# Fitting a nanobody to a DUF3024 protein

A phenylalanine lies within reach of a binder on the strands of our target, a DUF3024 domain-containing protein from Pseudomonadota. It shares the site with a tyrosine, an acidic stretch of strand and a loop lysine.

Target sequence: MKSRASIPDITSAQLWVVETAVKERFGAGVVEVQVADSDIRLDPADREMTSCPTLYWTDGIAHFVIFKVGDGLYRSQFFYSKREQYGTGRREYDDLAECVSLLLKMEADQRSVRAA

Starting nanobody: QWQLVESGGGLVQAGGSLRLSCTASGFALDDFVTGWYRQTAGNEREWVAFILPAGITLYADSVKGRFTISRDNAKNTVYLQMNSLKPEDTAVYYCAAYSEARGYSSWGQGTPVTVSS

Modelled complex:
């Protein structure tokens, strides 16, 4: 095998997709999407972590992460605490707009249950 | 009462390594977003690395691949392993802990790091 697989950085277009969804949910200027890198284990059997480009934001109640795990491939989760962590029901997405939309919807649903 | 105490700073030559430690008293670090900021003279504080309550690590682009954050919950301590240090890493490093859900933030007095060329 001669080609090298790597995880490309978050592009400005990709950041814009997530920022737009976040602004629609929380209001402009309320929540900032941070571009960072995270060490995650891509395969549960892996002995070593992989540095993945990451989008992170929080409104002070929920924390949201989207990991770029390949070219055009994403994983996501949200959490309230170390004991209240949630996925979205799919391991990976190949459509970032779908990924962030489901992440925000699933958190909004869970938030309603927590408030009850 | 609630305190963060940093240690491990000092003088080191470029290419060298340091390990910073931050120990909390009065509260459990793993309930908080915890990590490190740094500040150079005349500049605003910049974030460096954080570990989230869920254990997810976040690194600033300027330090990725060189710095590693970790947390030892039994010791209530967060660590910053700094490798391949550069003169531009020279700063006062502050440990910080946040929980917006609890309406609380705390940070330490800072530990100076000087990287000589």
């Amino acid at each position: 095998m001669k080609s090298r697989a790597s995880i490309p950085d978050i592009t400005s277009a990709q950041l814009w997709v997530v920022e737009t969804a976040v602004k629609e949910r929380f209001g402009a200027g309320v929540v900032e999407v941070q571009v960072a890198d995270s060490d995650i284990r891509l395969d549960p059997a892996d002995r070593e972590m992989t540095s993945c480009p990451t989008l992170y934001w929080t409104d002070g109640i929920a924390h949201f992460v989207i990991f770029k795990v390949g070219d055009g491939l994403y994983r996501s989760q949200f959490f309230y605490s170390k004991r209240e962590q949630y996925g979205t029901g799919r391991r990976e997405y190949d459509d970032l707009a779908e990924c962030v939309s489901l992440l925000l919807k699933m958190e909004a649903d869970q938030r309603s249950v927590r408030a009850a | 009462q609630w305190q963060l105490v940093e240690s491990g700073g000092g003088l080191v030559q470029a290419g060298g390594s340091l390990r910073l430690s931050c120990t909390a008293s009065g509260f459990a670090l793993d309930d908080f977003v915890t990590g490190w900021y740094r500040q150079t003279a005349g500049n605003e504080r910049e974030w460096v690395a954080f570990i989230l309550p869920a254990g997810i690590t976040l690194y600033a682009d300027s330090v990725k691949g060189r710095f590693t954050i970790s947390r030892d919950n039994a010791k209530n301590t967060v660590y910053l392993q700094m490798n391949s240090l550069k003169p531009e890493d020279t700063a006062v490093y502050y440990c910080a802990a946040y929980s917006e859900a609890r309406g609380y933030s705390s940070w330490g007095q800072g530990t100076p790091v000087t990287v000589s060329s």

Numbering runs sequentially along each chain and follows no antibody scheme. Every structure here is predicted, and each mutation's effect is inferred from the modelled interface rather than measured.

That phenylalanine is target Phe79, and the nanobody's CDR2 loop meets it with Leu52, Pro53, Ala54 and Ile56. Binder Thr57 and Tyr59 hydrogen-bond along the target strand from Asp37 to Asp39. In CDR1, Asp30 and Asp31 pair with target Lys82, while CDR3 reaches target Gly60. Each mutant is built on the best design so far, called the reference, and is compared with it.

## 1. Positions 31 and 101

What happens with Asp31→Gln and Ala101→His?

Result: Predicted affinity is far lower, and the mutant cannot be placed reliably. In the reference, Asp31 forms a salt bridge with target Lys82 and Ala101 shares a backbone hydrogen bond with target Gly60. Glutamine removes the charge, though histidine's bulk may also matter.

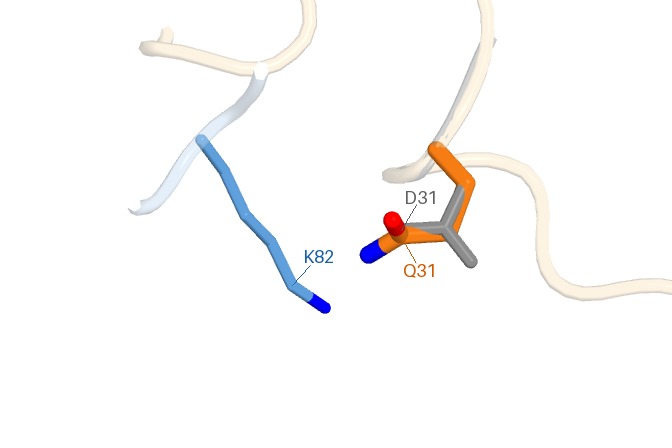
Asp31→Gln, laid onto the reference pose beside target Lys82, with the old side chain gray, the new one orange and the target blue. These views use one predicted model apiece and draw its polar contacts as dashes; only those that persist from model to model count as bonds in the text.

## 2. Positions 53 and 100

How do Pro53→Trp and Glu100→Leu fare?

Result: The mutant ranks far lower, with no dependable pose. Pro53 normally rests against target Phe79 and Ser81, and Glu100 against target Gly60. An indole may be too large for the proline's place, and losing proline may loosen CDR2.

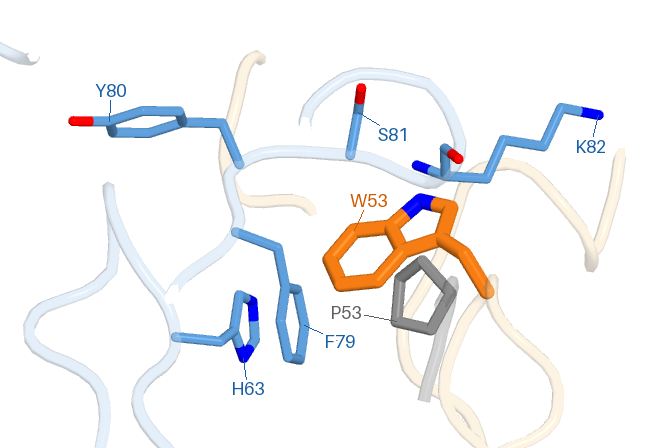
Pro53→Trp with target His63, Phe79, Ser81 and Lys82.

## 3. Positions 58, 59 and 101

What would you expect from Leu58→Tyr, Tyr59→Asp and Ala101→Thr?

Result: By the model, binding is much less likely, and the complex is uncertain. The reference sets Leu58 against target Ala36 and Tyr56, with backbone bonds from Tyr59 to target Asp37 and from Ala101 to target Gly60. Crowding at 58 or a new acid near Asp37 could disturb this arrangement.

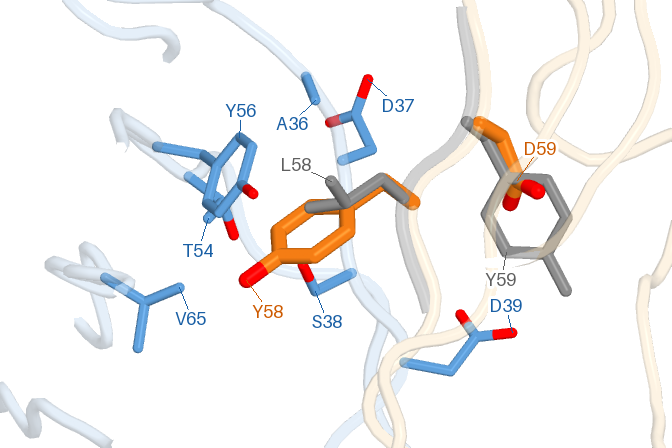
Leu58→Tyr and Tyr59→Asp, overlaid on the reference pose near target Ala36, Asp37 and Tyr56.

## 4. Positions 33, 52 and 57

Do Val33→Gln, Leu52→Tyr and Thr57→Lys help or hurt?

Result: This is expected to be a far weaker binder, and no convincing pose emerges. Val33 only grazes the target, whereas Leu52 sits against target Tyr56 and Phe79 and Thr57 bonds to target Ser38 and Asp39. Tyrosine may overfill the leucine's space, but the three effects cannot be separated.

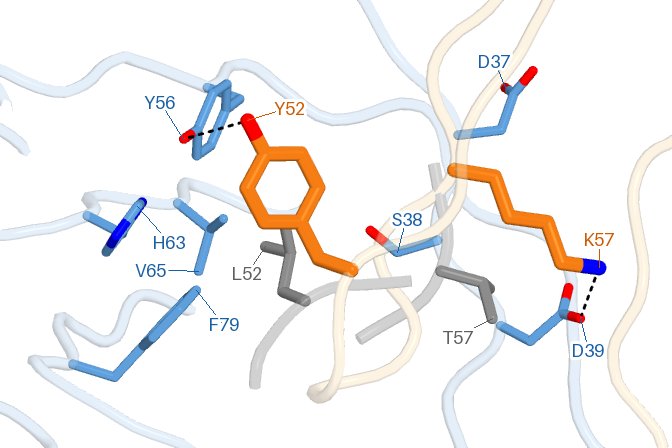
Thr57→Lys and Leu52→Tyr with target Ser38, Asp39, Tyr56 and Phe79.

## 5. Positions 30, 33 and 53

What about Asp30→Arg, Val33→Ile and Pro53→Leu?

Result: Predicted affinity falls sharply. With no trustworthy complex, we reason from the old contacts. Arginine turns a salt-bridge partner of target Lys82 into a like charge, and leucine replaces the compact ring on target Phe79. Either could be costly.

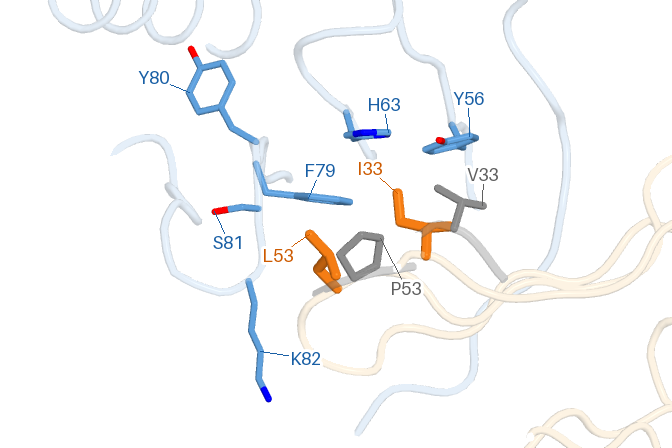
Pro53→Leu and Val33→Ile with target Tyr56, His63 and Phe79.

## 6. Positions 53 and 54

Where do Pro53→Ile and Ala54→Leu take us?

Result: The pair ranks far lower and leaves the docking unresolved. Both original residues touch target Phe79, and Ala54 also meets target Gln85. Larger hydrophobic groups help only when there is room to bury them, and this turn may offer little.

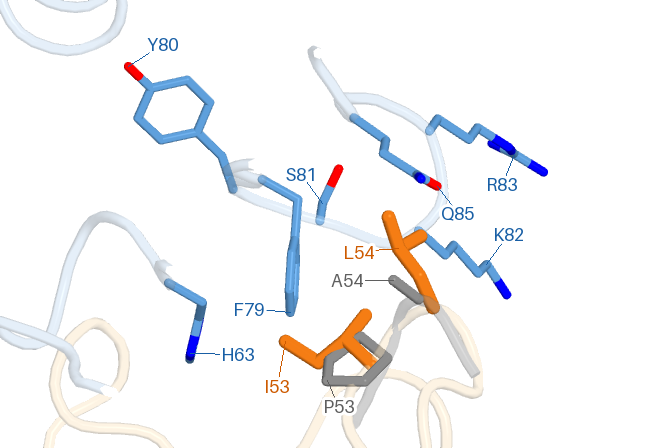
Ala54→Leu and Pro53→Ile with target Phe79, Ser81 and Gln85.

## 7. Positions 56, 59 and 100

How does the model treat Ile56→Tyr, Tyr59→Asn and Glu100→Leu?

Result: It finds binding much less likely. Tyr56 of the binder keeps target Phe67, Gln77 and Phe79 and adds a hydrogen bond to Gln77, but loses Val65. Asn59 retains the backbone bond to target Asp37, and Leu100 still meets target Gly60. These modest shifts do not readily explain so large a drop.

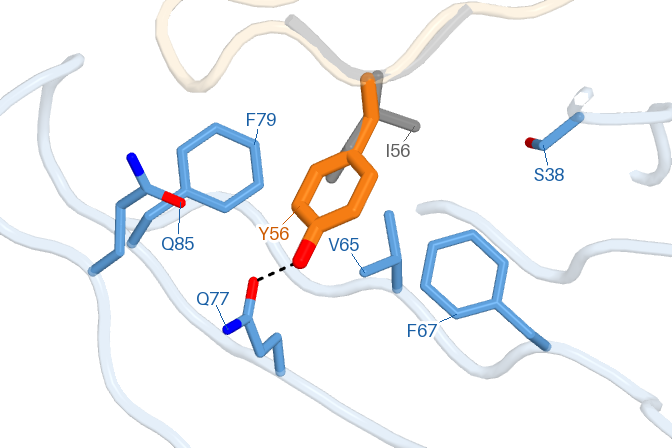
Ile56→Tyr with target Val65, Phe67, Gln77 and Phe79.

## 8. Positions 53 and 56

What if Pro53→Trp comes with Ile56→Asn?

Result: A far weaker binder is expected, with no reliable placement. Ile56 covers a largely nonpolar patch including target Val65, Phe67 and Phe79, which polar asparagine probably suits poorly. Tryptophan also appears in mutant 2, so it may share the blame.

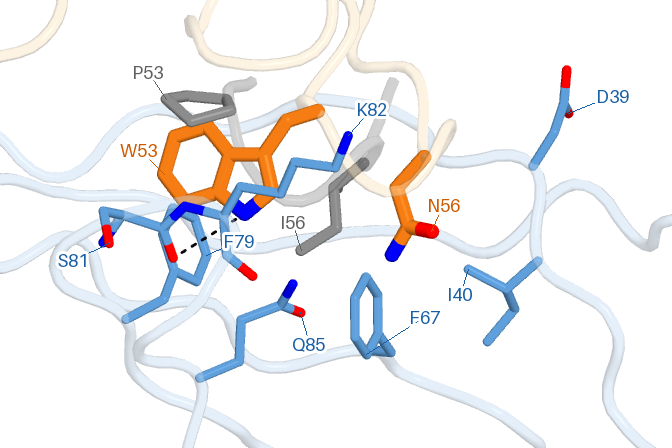
Pro53→Trp and Ile56→Asn with target Phe67, Phe79 and Ser81.

## 9. Positions 52 and 57

What follows from Leu52→Val and Thr57→Ala?

Result: Predicted affinity is much lower, and the pose is in doubt. Valine may be too short to reach target Tyr56 and Phe79 as leucine does. Alanine lacks the hydroxyl that Thr57 offers to the backbone of target Asp39.

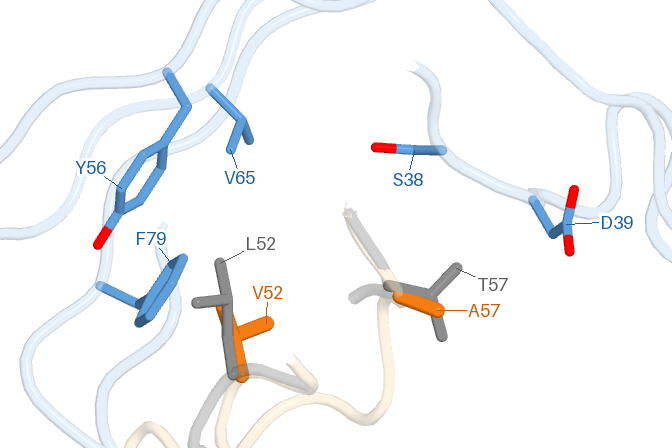
Thr57→Ala and Leu52→Val with target Asp39, Tyr56 and Phe79.

## 10. Positions 54, 98 and 100

How do Ala54→Pro, Tyr98→Lys and Glu100→His fare?

Result: Predicted affinity is far higher, and all three mutations enter the reference. Pro54 meets target Phe79 and Gln85 as alanine does, and Pro53 gains contact with target Lys82. In CDR3, position 98 has no consistent partner before or after, and His100 only brushes target Gly60. Binder Ile56 loses target Val65, and Ala101 loses its bond to target Gly60.

Proline may stiffen the turn in a useful shape, and the more positive CDR3 may suit a site bearing several acids. No single mutation can take the credit.

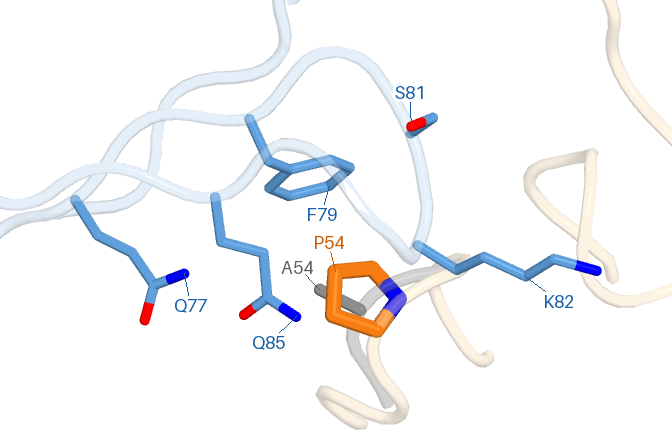
Ala54→Pro with target Phe79, Lys82 and Gln85.

## 11. Positions 31, 57 and 58

What do Asp31→Glu, Thr57→Ser and Leu58→Arg do?

Result: The mutant ranks far lower and lacks a credible pose. Glutamate keeps the charge that pairs with target Lys82, and serine keeps a hydroxyl. Suspicion therefore falls mainly on arginine, which brings a charge to leucine's seat on target Ala36 and Tyr56.

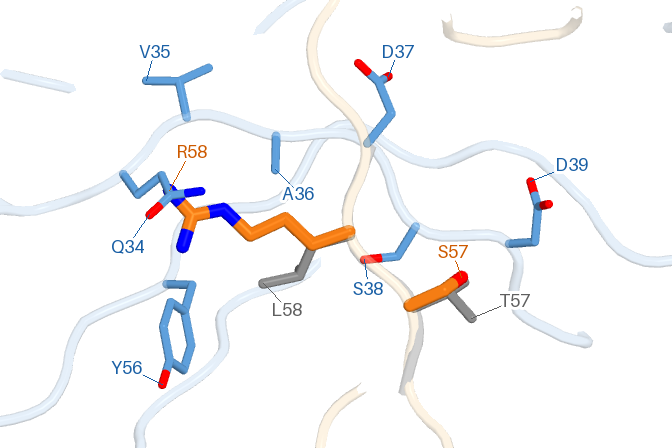
Leu58→Arg and Thr57→Ser, overlaid on the reference pose near target Ala36, Asp39 and Tyr56.

## 12. Positions 31 and 99

And if Asp31→Glu comes with Ser99→Asp?

Result: This is expected to be a stronger binder, and it becomes the reference. Glu31 preserves the salt bridge to target Lys82, perhaps more comfortably with its longer reach. Neither serine nor aspartate at 99 holds a steady contact, so the contacts leave the source of the gain open.

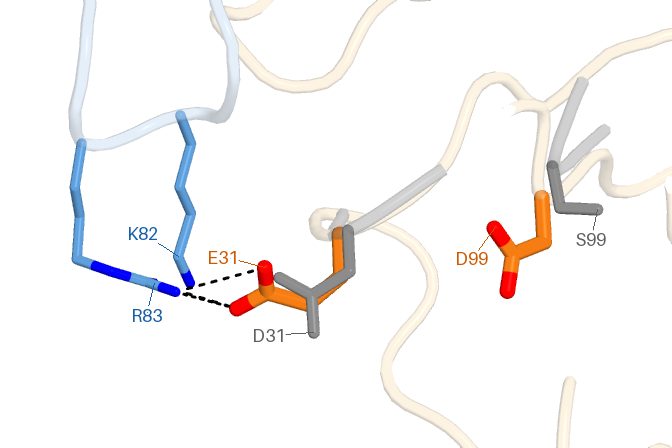
Asp31→Glu and Ser99→Asp with target Lys82 and Arg83.

## 13. Positions 30, 52 and 59

What is your guess for Asp30→Ser, Leu52→Asp and Tyr59→Phe?

Result: The model makes binding far less likely and settles on no clear complex. Serine gives up a salt bridge to target Lys82. Aspartate at 52 would face target Tyr56 and Phe79, where burying a charge is probably expensive. Phe59 could in principle keep its backbone bond.

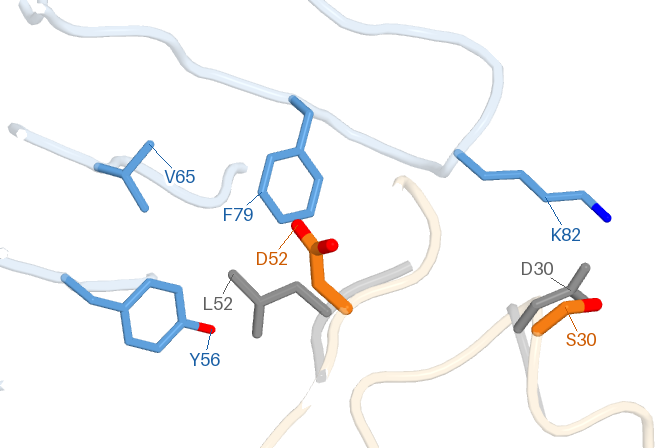
Leu52→Asp and Asp30→Ser, overlaid on the reference pose near target Tyr56, Phe79 and Lys82.

## 14. Positions 52 and 101

How do Leu52→Gly and Ala101→Thr compare with the reference?

Result: They rank far lower. Gly52 loses target Tyr56 and scarcely reaches Phe79, while Thr101 gives up a faint contact with target Gly60. Binder Pro53 gains target Ser81, but framework Trp47 loses target Gln34. A gap over the aromatic pair is a plausible cause.

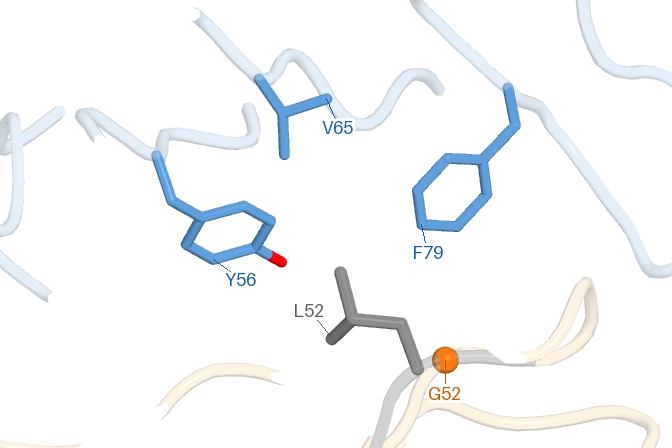
Leu52→Gly with target Tyr56, Val65 and Phe79.

## 15. Positions 52 and 59

What comes of Leu52→Ile and Tyr59→Leu?

Result: Predicted affinity drops steeply. Ile52 still contacts target Tyr56 and Phe79, and Glu31 adds packing against target Lys82. However, Leu59 loses the backbone bond to target Asp37, Thr57 its bond to target Asp39, and Trp47 its contact with target Gln34. Side-chain changes can apparently unsettle backbone pairing.

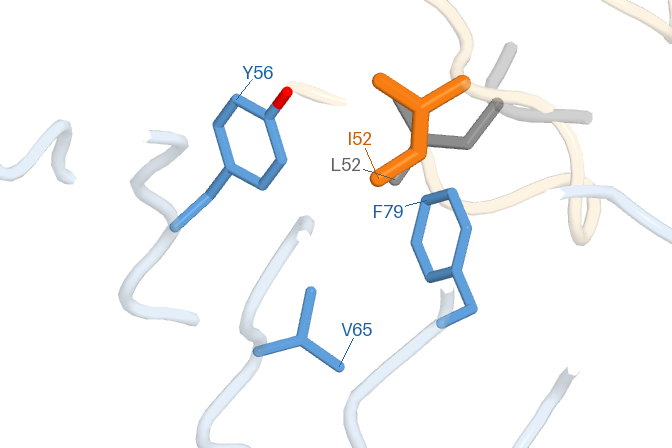
Leu52→Ile with target Tyr56, Val65 and Phe79.

## 16. Positions 57 and 59

Which way do Thr57→Lys and Tyr59→Asp move the prediction?

Result: A weaker binder is expected. The backbone bonds to target Ser38 and Asp37 survive, which may limit the damage. Lysine loses threonine's bond to target Asp39, though, and binder Trp47 parts from target Gln34. Asp59 also brings an acid to an acidic strand.

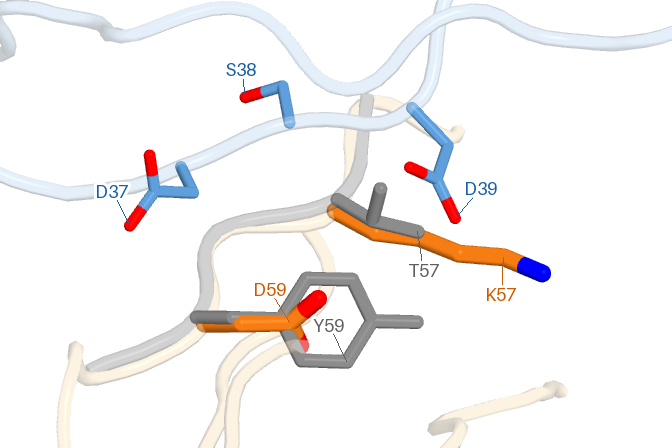
Thr57→Lys and Tyr59→Asp with target Asp37, Ser38 and Asp39.

## 17. Positions 31, 57 and 58

What about Glu31→Asp, Thr57→Asn and Leu58→Phe?

Result: The mutant ranks lower. Asn57 keeps both strand bonds, and Phe58 adds target Ser38, Thr54 and Val65 to leucine's contacts, but Asp31 no longer holds target Lys82. The lost bridge may outweigh the extra packing, although aspartate does make that bridge in earlier designs.

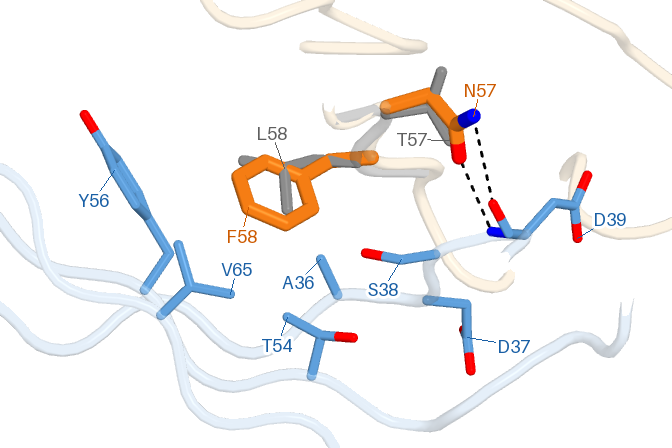
Leu58→Phe and Thr57→Asn with target Ser38, Asp39, Thr54, Tyr56 and Val65.

## 18. Positions 31 and 58

Do Glu31→Trp and Leu58→Lys help or hurt?

Result: By the model, the mutant is far less likely to bind, and its placement is uncertain. Tryptophan cannot form the salt bridge to target Lys82. Lysine, like arginine in mutant 11, puts a charge where target Ala36 and Tyr56 may prefer a nonpolar partner.

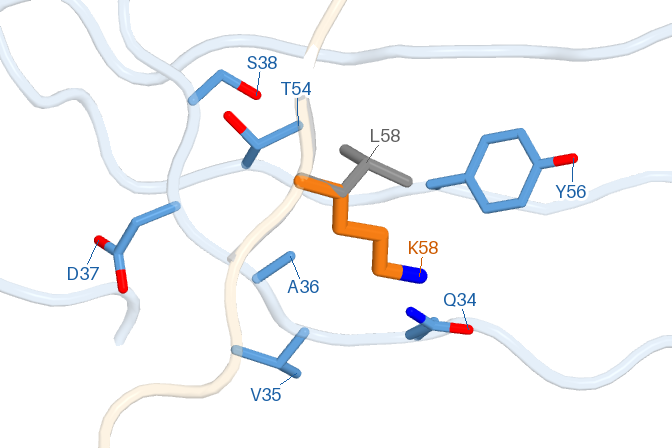
Leu58→Lys, overlaid on the reference pose near target Ala36 and Tyr56.

## 19. Positions 33, 54 and 100

What happens with Val33→Ser, Pro54→Ala and His100→Glu?

Result: Predicted affinity is lower. Ser33 still skims target Tyr56 and His63, and Ala54 keeps target Phe79 and Gln85. In the current reference His100 lies against target Thr58 and His63, and glutamate trades Thr58 for Gly60. New packing of Glu31 on target Lys82 and Ile56 on target Val65 does not compensate. Undoing part of mutant 10 plausibly explains the decline, though Ser33 may contribute.

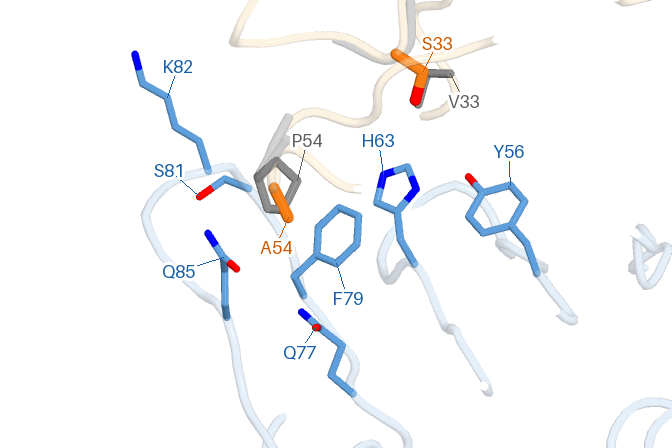
Pro54→Ala and Val33→Ser with target Tyr56, His63, Phe79 and Gln85.

## What this target wants

The best design is mutant 12, which carries Asp31→Glu, Ala54→Pro, Tyr98→Lys, Ser99→Asp and Glu100→His. It ranks far above the start, and its interface is confidently predicted.

Final nanobody: QWQLVESGGGLVQAGGSLRLSCTASGFALDEFVTGWYRQTAGNEREWVAFILPPGITLYADSVKGRFTISRDNAKNTVYLQMNSLKPEDTAVYYCAAKDHARGYSSWGQGTPVTVSS

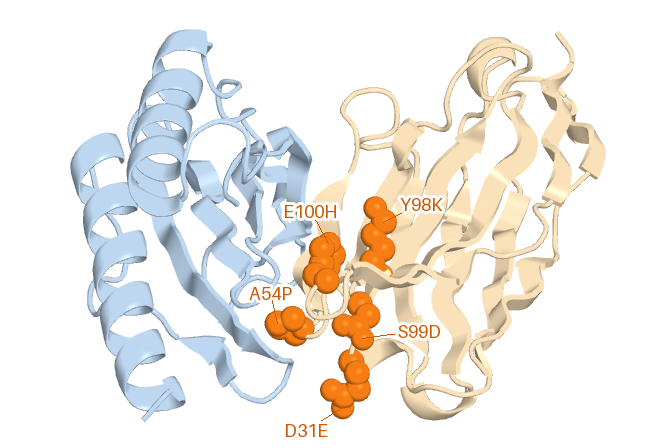
The final complex, with the target pale blue, the binder pale orange and side chains that differ from the start as orange spheres.

The predictions favor a compact, nonpolar CDR2: Leu52, Pro53 and Pro54 around target Phe79, Ile56 on target Phe67 and Gln77, and Leu58 on target Ala36 and Tyr56. They favor keeping Thr57 and Tyr59 bonded along the acidic strand, where framework Trp47 meets target Gln34 and Ala36, and framework Lys64 pairs with target Asp37 as well as loop residue Asp9. Acids at binder positions 30 and 31 suit target Lys82, and His100 fits against target Thr58 and His63.

Because the mutations come in groups, each preference is an inference. Taken together, the predictions argue against bulk at 53, resizing or charging Leu52, polar groups at 56, positive charge at 58, and changes that cost the strand bonds or the salt bridges to target Lys82.